The target is a SnoaL-like domain-containing protein from Flavobacteriaceae.

Target sequence: MKSATDFVTAFNNFDWTTFRASFTDDATIFYPFWNQAGRMQGKSELKTIWLTIFPEFVDTKNTRKLKINPKDINIQLYPQTAIVTFHLGNGVERLSRRTLVMVKENENWKIAHLHASSVSENKK

Starting minibinder sequence: GESVMERVAREFSPEEERAAERFLSDFFSESEIRRRARRAIRRAERNPAAYDARDNPYLAAGVALALQ

Backbone model:
Amino acid sequence: MKSATDFVTAFNNFDWTTFRASFTDDATIFYPFWNQAGRMQGKSELKTIWLTIFPEFVDTKNTRKLKINPKDINIQLYPQTAIVTFHLGNGVERLSRRTLVMVKENENWKIAHLHASSVSENKK
Amino acid sequence: GESVMERVAREFSPEEERAAERFLSDFFSESEIRRRARRAIRRAERNPAAYDARDNPYLAAGVALALQ
């Protein structure tokens, strides 16, 4: 619960150290757009792809912040695993869905898998 | 020869291009996405050998936004 909030805060502030540390070493991500492997694997690919999308993470002169505000947060809690789901987006043209599969490592919750998808207004 | 944008349009389906644009819209306005897409296109044209469209959603979003 608090760990998912910390992840979003780090993302909004472009805090690379905290953002990267929120993931397990073997974490995977599904993007809502195709790539050859169908998933991003490991922190090395995370660094390459996310810094291409958000160069602010390593721009020491950056003052910009994002305003990611998760809505409709649901948590399914198990002894060593949690599934956190929520929505993003502007709510006008599309609904963006996020799933975090979190695992407990040494009393810290980390993201083992992130899935991002969207539902367009044309489907509703 | 074939431009970067023509290659991107051939490599991705229209659905994948729209998905890239929709993903970026969770973080940036359309005007910001257009600006970043134009920058990505210019960089890819200057160094085509270092370009990988699958790792750069701004190129796919540029096609979806008809930046040619």

Every structure and every effect on binding described here comes from computation, with no experiment behind it.

The first design put glutamine in place of the binder's Glu16 and glutamate in place of its Arg36. Predicted binding was reduced, and the model could no longer place the binder reliably. Glu16 had only grazed the target's Phe33 and Trp34, whereas Arg36 had formed a salt bridge with the target's Glu56, despite lying near the positively charged Arg64. Reversing that charge could have turned attraction to Glu56 into repulsion, though the two substitutions were not tested separately.

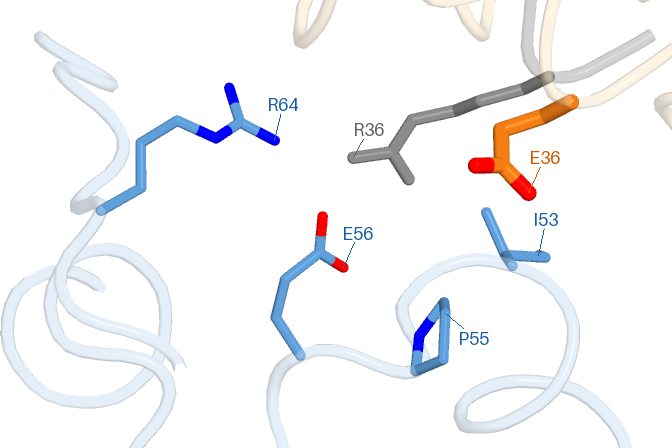
Glutamate in place of Arg36 near the target's Ile53, Pro55, Glu56 and Arg64, with the old side chain gray, the new one orange and target residues blue. Here and below, any dashes link polar atoms that lie close in one sampled model; some don't hold up in repeat predictions, and the text doesn't count them.

With glutamate in place of the binder's Ala66, predicted binding was essentially unchanged. Neither side chain at this position in helix 4 made lasting contact with the target, so the added charge apparently had nothing to attract or repel. The starting sequence remained the best design so far.

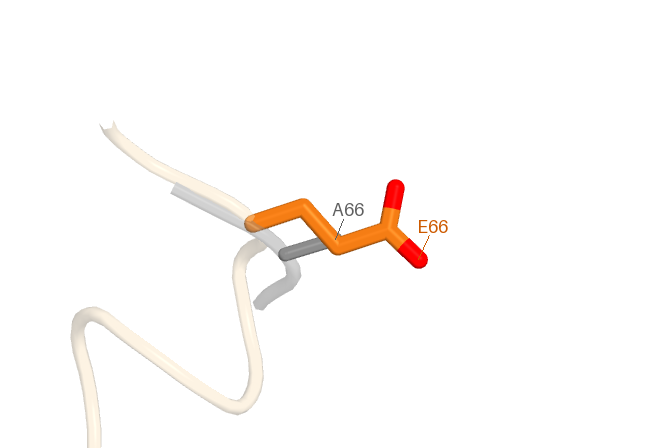
Glutamate in place of Ala66, with no target residue close enough to be drawn.

Arginine in place of Phe27, together with tryptophan in place of Arg36, made the binder far less likely to bind, by the model. No dependable binding arrangement emerged. Phe27, in helix 2, had nestled among the target's Phe11, Phe54, Leu66 and Ile68, a hydrophobic pocket where a charge would be costly to bury. Tryptophan, meanwhile, could not replace the salt bridge to Glu56. Either substitution might have been responsible.

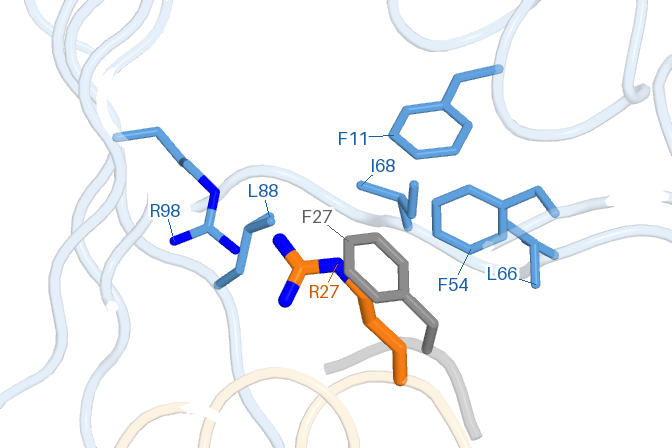
Arginine in place of Phe27, laid onto the earlier design's pose, with the target's Phe11, Phe54, Leu66, Ile68, Leu88 and Arg98.

Next came tyrosine in place of the binder's Phe23, and predicted binding improved. Phenylalanine had rested against the target's Tyr31, Pro32 and Phe33. Tyrosine kept those neighbors and also reached Ile53, Arg98 and Ala116, while the binder's Glu16 gained contact with the target's Asn35. Tyrosine preserves the flat ring and extends it by a hydroxyl, which probably filled the site more completely. This became the best design so far.

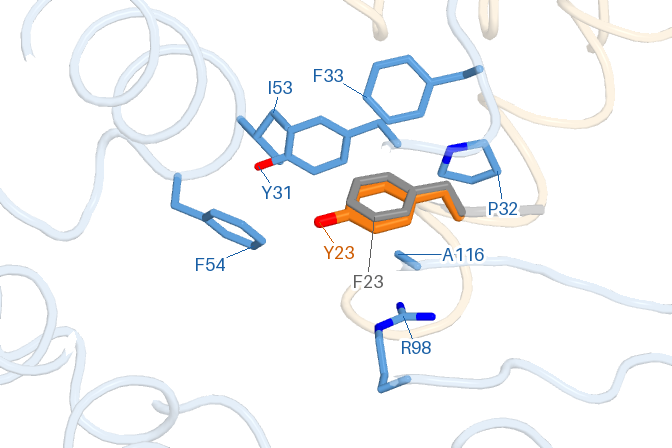
Tyrosine in place of Phe23 among the target's Tyr31, Pro32, Phe33, Ile53, Phe54, Arg98 and Ala116.

Leucine in place of the new Tyr23 reduced predicted binding. It still touched the target's Tyr31, Phe33 and Ile53 and picked up Trp34, but lost Pro32, Arg98 and Ala116. The binder's Ala20 and Pro57 also met Trp34, while its Glu16, Ala19 and Arg22 each gave up a contact. Hydrophobicity alone seemed insufficient at a site lined with rings.

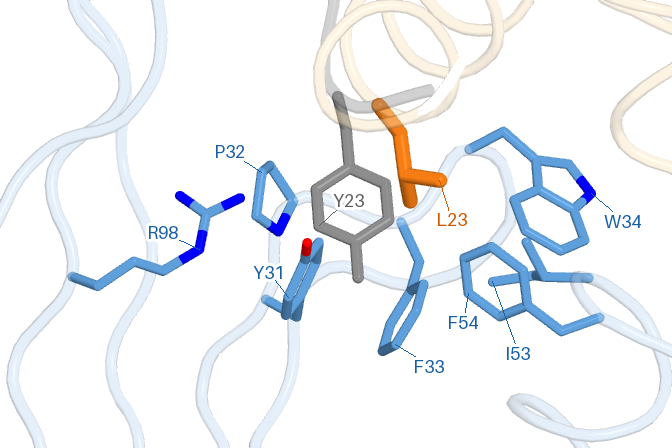
Leucine in place of Tyr23 beside the target's Tyr31, Pro32, Phe33, Trp34, Ile53, Phe54 and Arg98.

When the substitution was isoleucine in place of Tyr23, predicted binding fell sharply. Isoleucine reached only the target's Tyr31, Pro32 and Phe33, and the binder's Ala19 lost touch with Phe33. The original phenylalanine had those same partners, so their identity tells only part of the story. A short side chain branched near the backbone probably covered them less well than an aromatic ring. Tyr23 stayed.

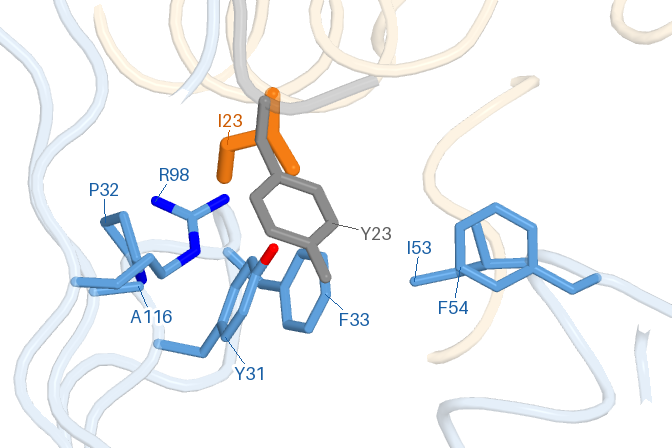
Isoleucine in place of Tyr23 with the target's Tyr31, Pro32, Phe33, Ile53, Phe54, Arg98 and Ala116.

Another design combined asparagine in place of Glu16 with methionine in place of Arg36. It was much less likely to bind, by the model, which found no convincing placement for it. In the best design so far, Glu16 lay against the target's Trp34 and Asn35 and hydrogen-bonded to the Asn35 backbone. Arg36 bonded to the backbone of the target's Ile53 as well as pairing with Glu56. Methionine is long and flexible but offers neither the charge nor the hydrogen-bond donors, which may explain part of the loss.

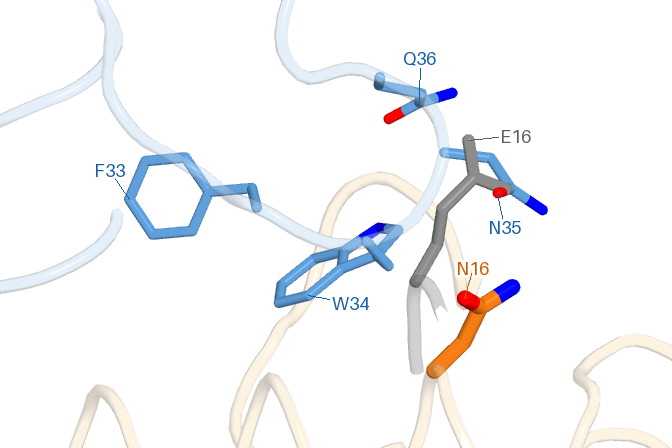
Asparagine in place of Glu16 near the target's Phe33, Trp34, Asn35 and Gln36.

Threonine in place of Ala19 and leucine in place of Phe27 together brought a large reduction in predicted binding. Position 19 shifted its contact from the target's Phe33 to Pro32. Leucine held on to the target's Phe54 and Ile68 but no longer reached Phe11 or Leu66. An underfilled pocket is a reasonable explanation, although threonine may have contributed.

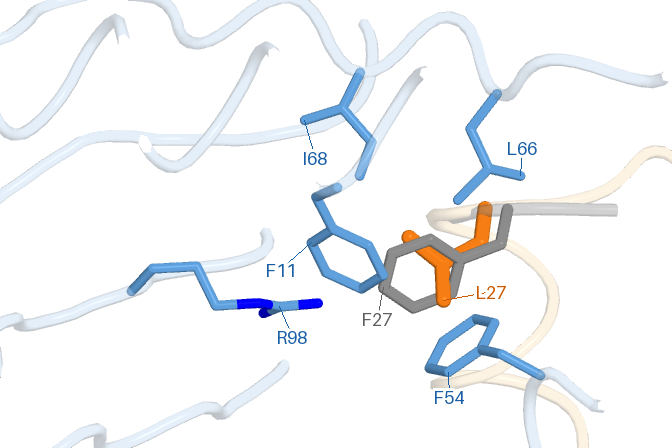
Leucine in place of Phe27 with the target's Phe11, Phe54, Leu66, Ile68 and Arg98.

With lysine in place of Phe27 and phenylalanine in place of Tyr58, the binder was far less likely to bind, by the model. Lysine lay along the target's Phe11, Phe54 and Ile68, but brought its positive charge close to Arg98, and both it and the binder's Phe28 were out of touch with Leu66. Phe58 still leaned on the target's Ile53 but, lacking a hydroxyl, lost the hydrogen bond to its backbone. Both changes plausibly carried a cost.

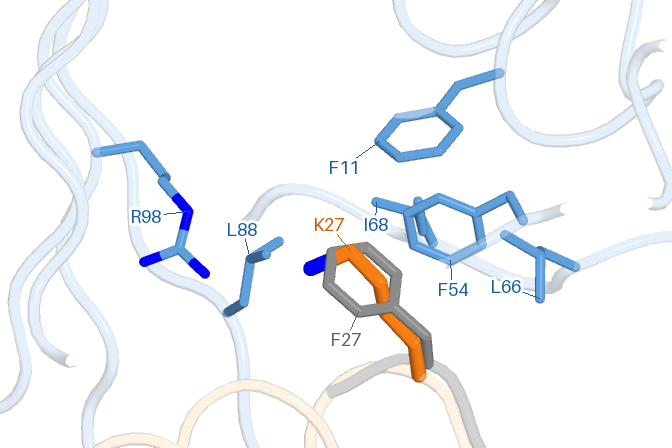
Lysine in place of Phe27 with the target's Phe11, Phe54, Leu66, Ile68, Leu88 and Arg98.

Predicted binding improved with lysine in place of the binder's Ala60. Alanine, in helix 4, had made no consistent contact, whereas lysine hydrogen-bonded to the backbone of the target's Phe33. Its length and terminal amine appear well suited to reaching a carbonyl on that loop. The binder's Ala19 also moved from Phe33 to Pro32, and its Arg22 met the target's Ser118. Lys60 was carried forward.

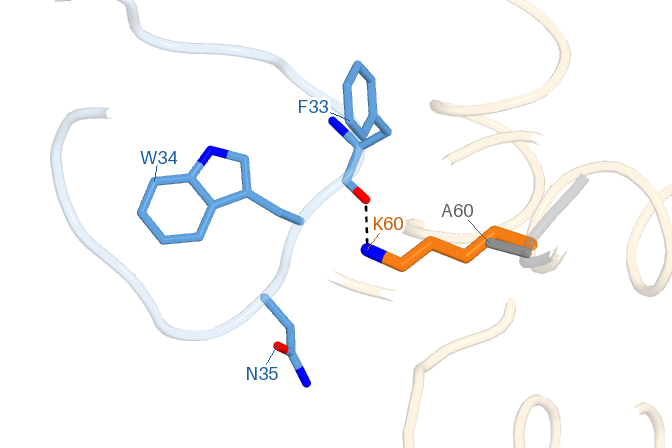
Lysine in place of Ala60 beside the target's Phe33, Trp34 and Asn35.

The following design had lysine in place of Ala20 and tyrosine in place of Lys60. Predicted binding was greatly reduced, and the binder's position became uncertain. Ala20 had sat directly against the target's Phe33, where a long side chain may not have fitted, and tyrosine removed the amine that had bonded to the same residue's backbone. Their separate effects could not be told apart.

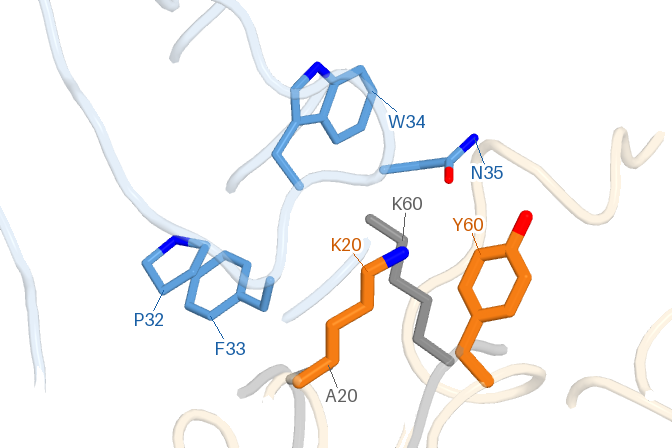
Lysine in place of Ala20 and tyrosine in place of Lys60 near the target's Pro32, Phe33, Trp34 and Asn35.

Leucine in place of Asp55, paired with arginine in place of Leu67, made the binder more likely to bind, by the model. Aspartate, in a binder loop, had merely brushed the target's Met40, Ile49 and Thr52. Leucine settled against Trp34, Met40 and Ile49, a nonpolar patch that should suit it better. The binder's Arg54 gained a salt bridge to the target's Glu45, while its Arg22 lost Ser118 and its Tyr23 lost Arg98. Position 67 stayed clear of the target, making leucine the likelier contributor, though it was not tested alone. Both substitutions were kept.

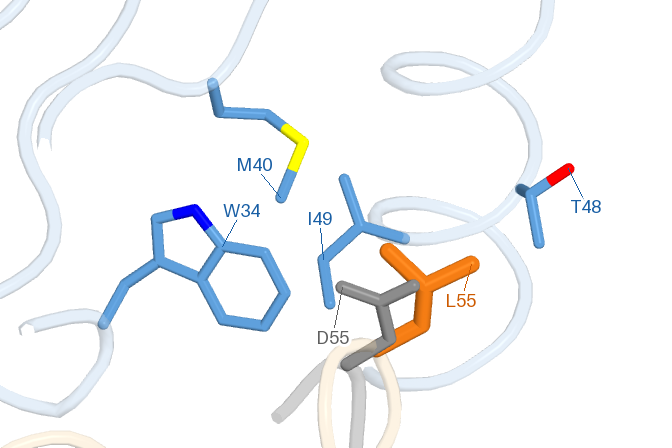
Leucine in place of Asp55 with the target's Trp34, Met40, Thr48 and Ile49.

Methionine in place of Phe27 and glutamine in place of Lys60 reduced predicted binding. Methionine retained the target's Phe54, Leu66 and Ile68 but missed Phe11. Glutamine only skimmed the target's Phe33, without the backbone hydrogen bond. The binder's Tyr23 regained contact with Arg98, but this evidently did not make up for the losses.

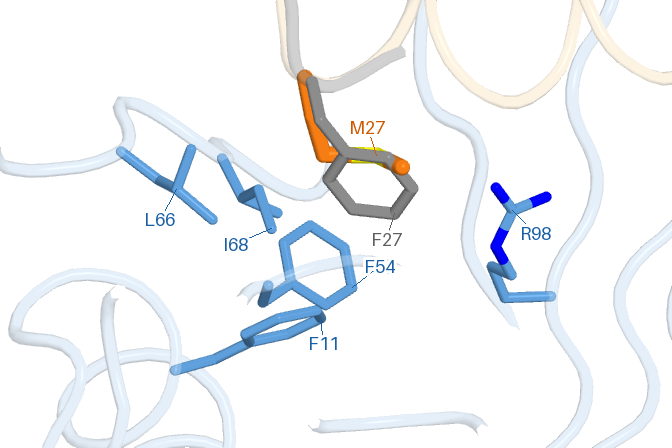
Methionine in place of Phe27 with the target's Phe11, Phe54, Leu66, Ile68 and Arg98.

For glutamine in place of Glu16 with histidine in place of Arg54, the result was improved predicted binding. Position 16 still touched the target's Asn35. Histidine gave up arginine's contact with Trp34 and its salt bridge to Glu45, resting on the target's Gln36 instead. The binder's Phe12 now met Asn35 and its Lys60 hydrogen-bonded to it, while Ala20 lost Phe33 and Leu55 lost Met40. Closer engagement of Asn35 may have outweighed these losses, but neither substitution can be credited alone. This became the best design so far. Its tolerance of Gln16 also pointed to Arg36 as the sensitive position in the first design.

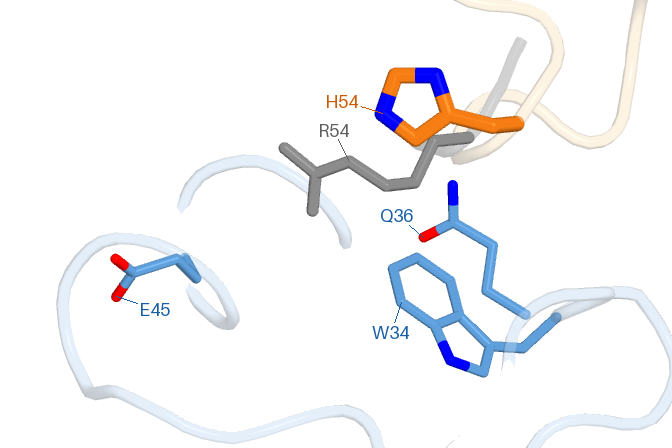
Histidine in place of Arg54 near the target's Trp34, Gln36 and Glu45.

Glutamine in place of the binder's Asn56 left predicted binding about where it was. Both amides touched the target's Thr52, and the extra length of glutamine found no new partner. Asn56 was retained.

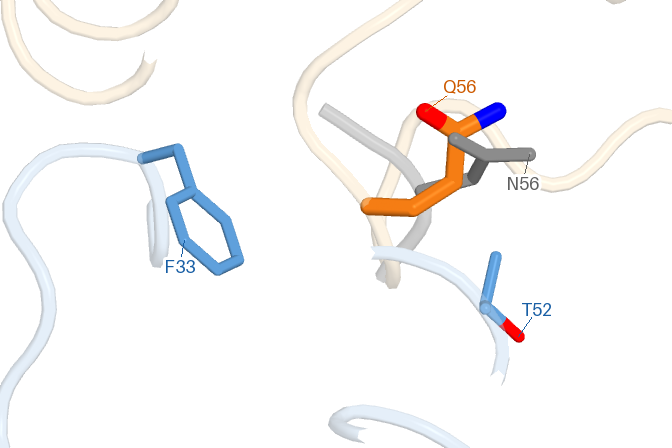
Glutamine in place of Asn56 beside the target's Phe33 and Thr52.

Asparagine in place of Gln16 made the binder about as likely to bind as before, by the model. The shorter amide exchanged contact with the target's Asn35 for a hydrogen bond to the Phe33 backbone. The binder's Ala20 regained Phe33, but Lys60 lost its bond to Asn35. These gains and losses seemingly canceled, and Gln16 stayed. The result suggested that methionine at position 36 had been the greater problem when Asn16 appeared earlier.

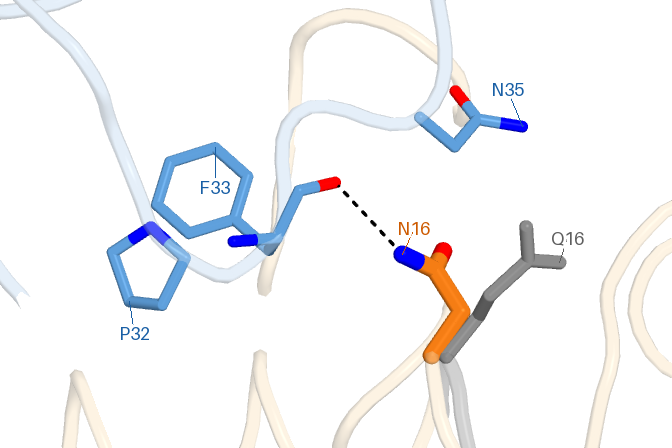
Asparagine in place of Gln16 near the target's Pro32, Phe33 and Asn35.

With tyrosine in place of Phe12 and proline in place of Arg36, predicted binding dropped steeply. The model settled on no trustworthy complex. Phe12 had touched the target's Asn35 from a binder loop, and adding a hydroxyl was the milder chemical change. Proline removed the salt bridge to Glu56 and could also have distorted helix 3, since it lacks a backbone NH.

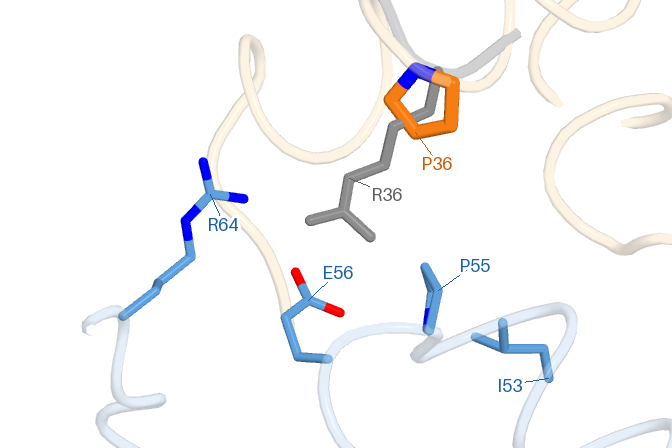
Proline in place of Arg36, laid onto the earlier design's pose, with the target's Ile53, Pro55, Glu56 and Arg64.

Tryptophan in place of Phe12 and glycine in place of Arg36 left the binder much less likely to bind, by the model. Its placement was again unreliable. The larger ring may have crowded the target's Asn35, while glycine offered nothing to Glu56 and tends to loosen helices. Every replacement of Arg36 had come with a second substitution, but the loss of a dependable complex each time implicated the arginine.

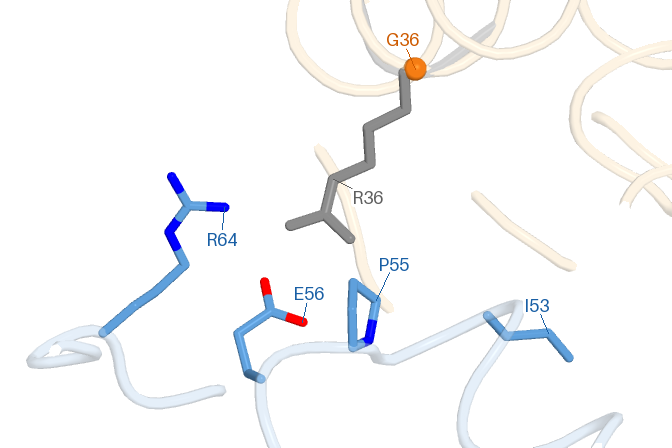
Glycine in place of Arg36, laid onto the earlier design's pose, with the target's Ile53, Pro55, Glu56 and Arg64.

The best design overall carried Gln16, Tyr23, His54, Leu55, Lys60 and Arg67. Its predicted binding was greatly improved over the start, and its interface was modelled with confidence.

Final sequence: GESVMERVAREFSPEQERAAERYLSDFFSESEIRRRARRAIRRAERNPAAYDAHLNPYLKAGVALARQ

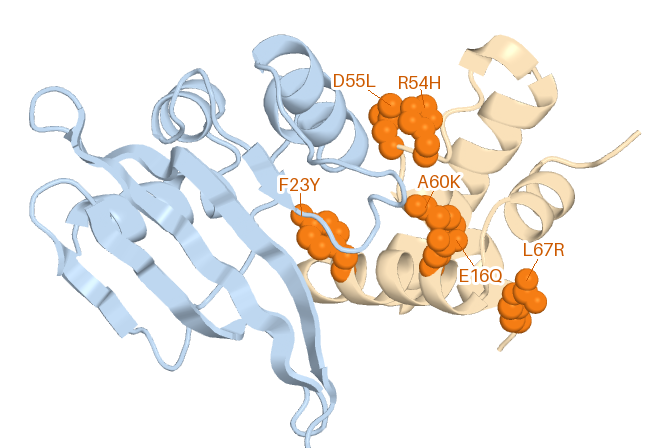
The whole final complex, with the target pale blue, the binder pale orange and side chains that differ from the start as orange spheres.

Against this target, the predictions favor aromatic anchors on helix 2: tyrosine at binder position 23, against the target's Tyr31, Pro32, Phe33, Ile53 and Ala116, and phenylalanine at 27, in the pocket of Phe11, Phe54, Leu66 and Ile68. Around them, they favor arginine at 36 for the target's Glu56 and lysine at 60 for the Phe33 backbone and Asn35. Position 16 accepts either amide. Leu55 and His54 each arrived in a favorable pair, so their support is weaker, especially as Leu55 was not among the final interface contacts.

Other binder residues supported the modelled interface without being varied: Asp26 bonding to the target's Ser96 and Arg98, Glu32 pairing with Arg64, Phe28 against Phe54 and Leu66, and Pro57 against Phe33 and Ile53. The predictions argue against aliphatic side chains at 23 and, on the evidence of paired substitutions, against charged or nonaromatic residues at 27, any replacement of Arg36, bulk at 20, and losing the Lys60 amine or the Tyr58 hydroxyl.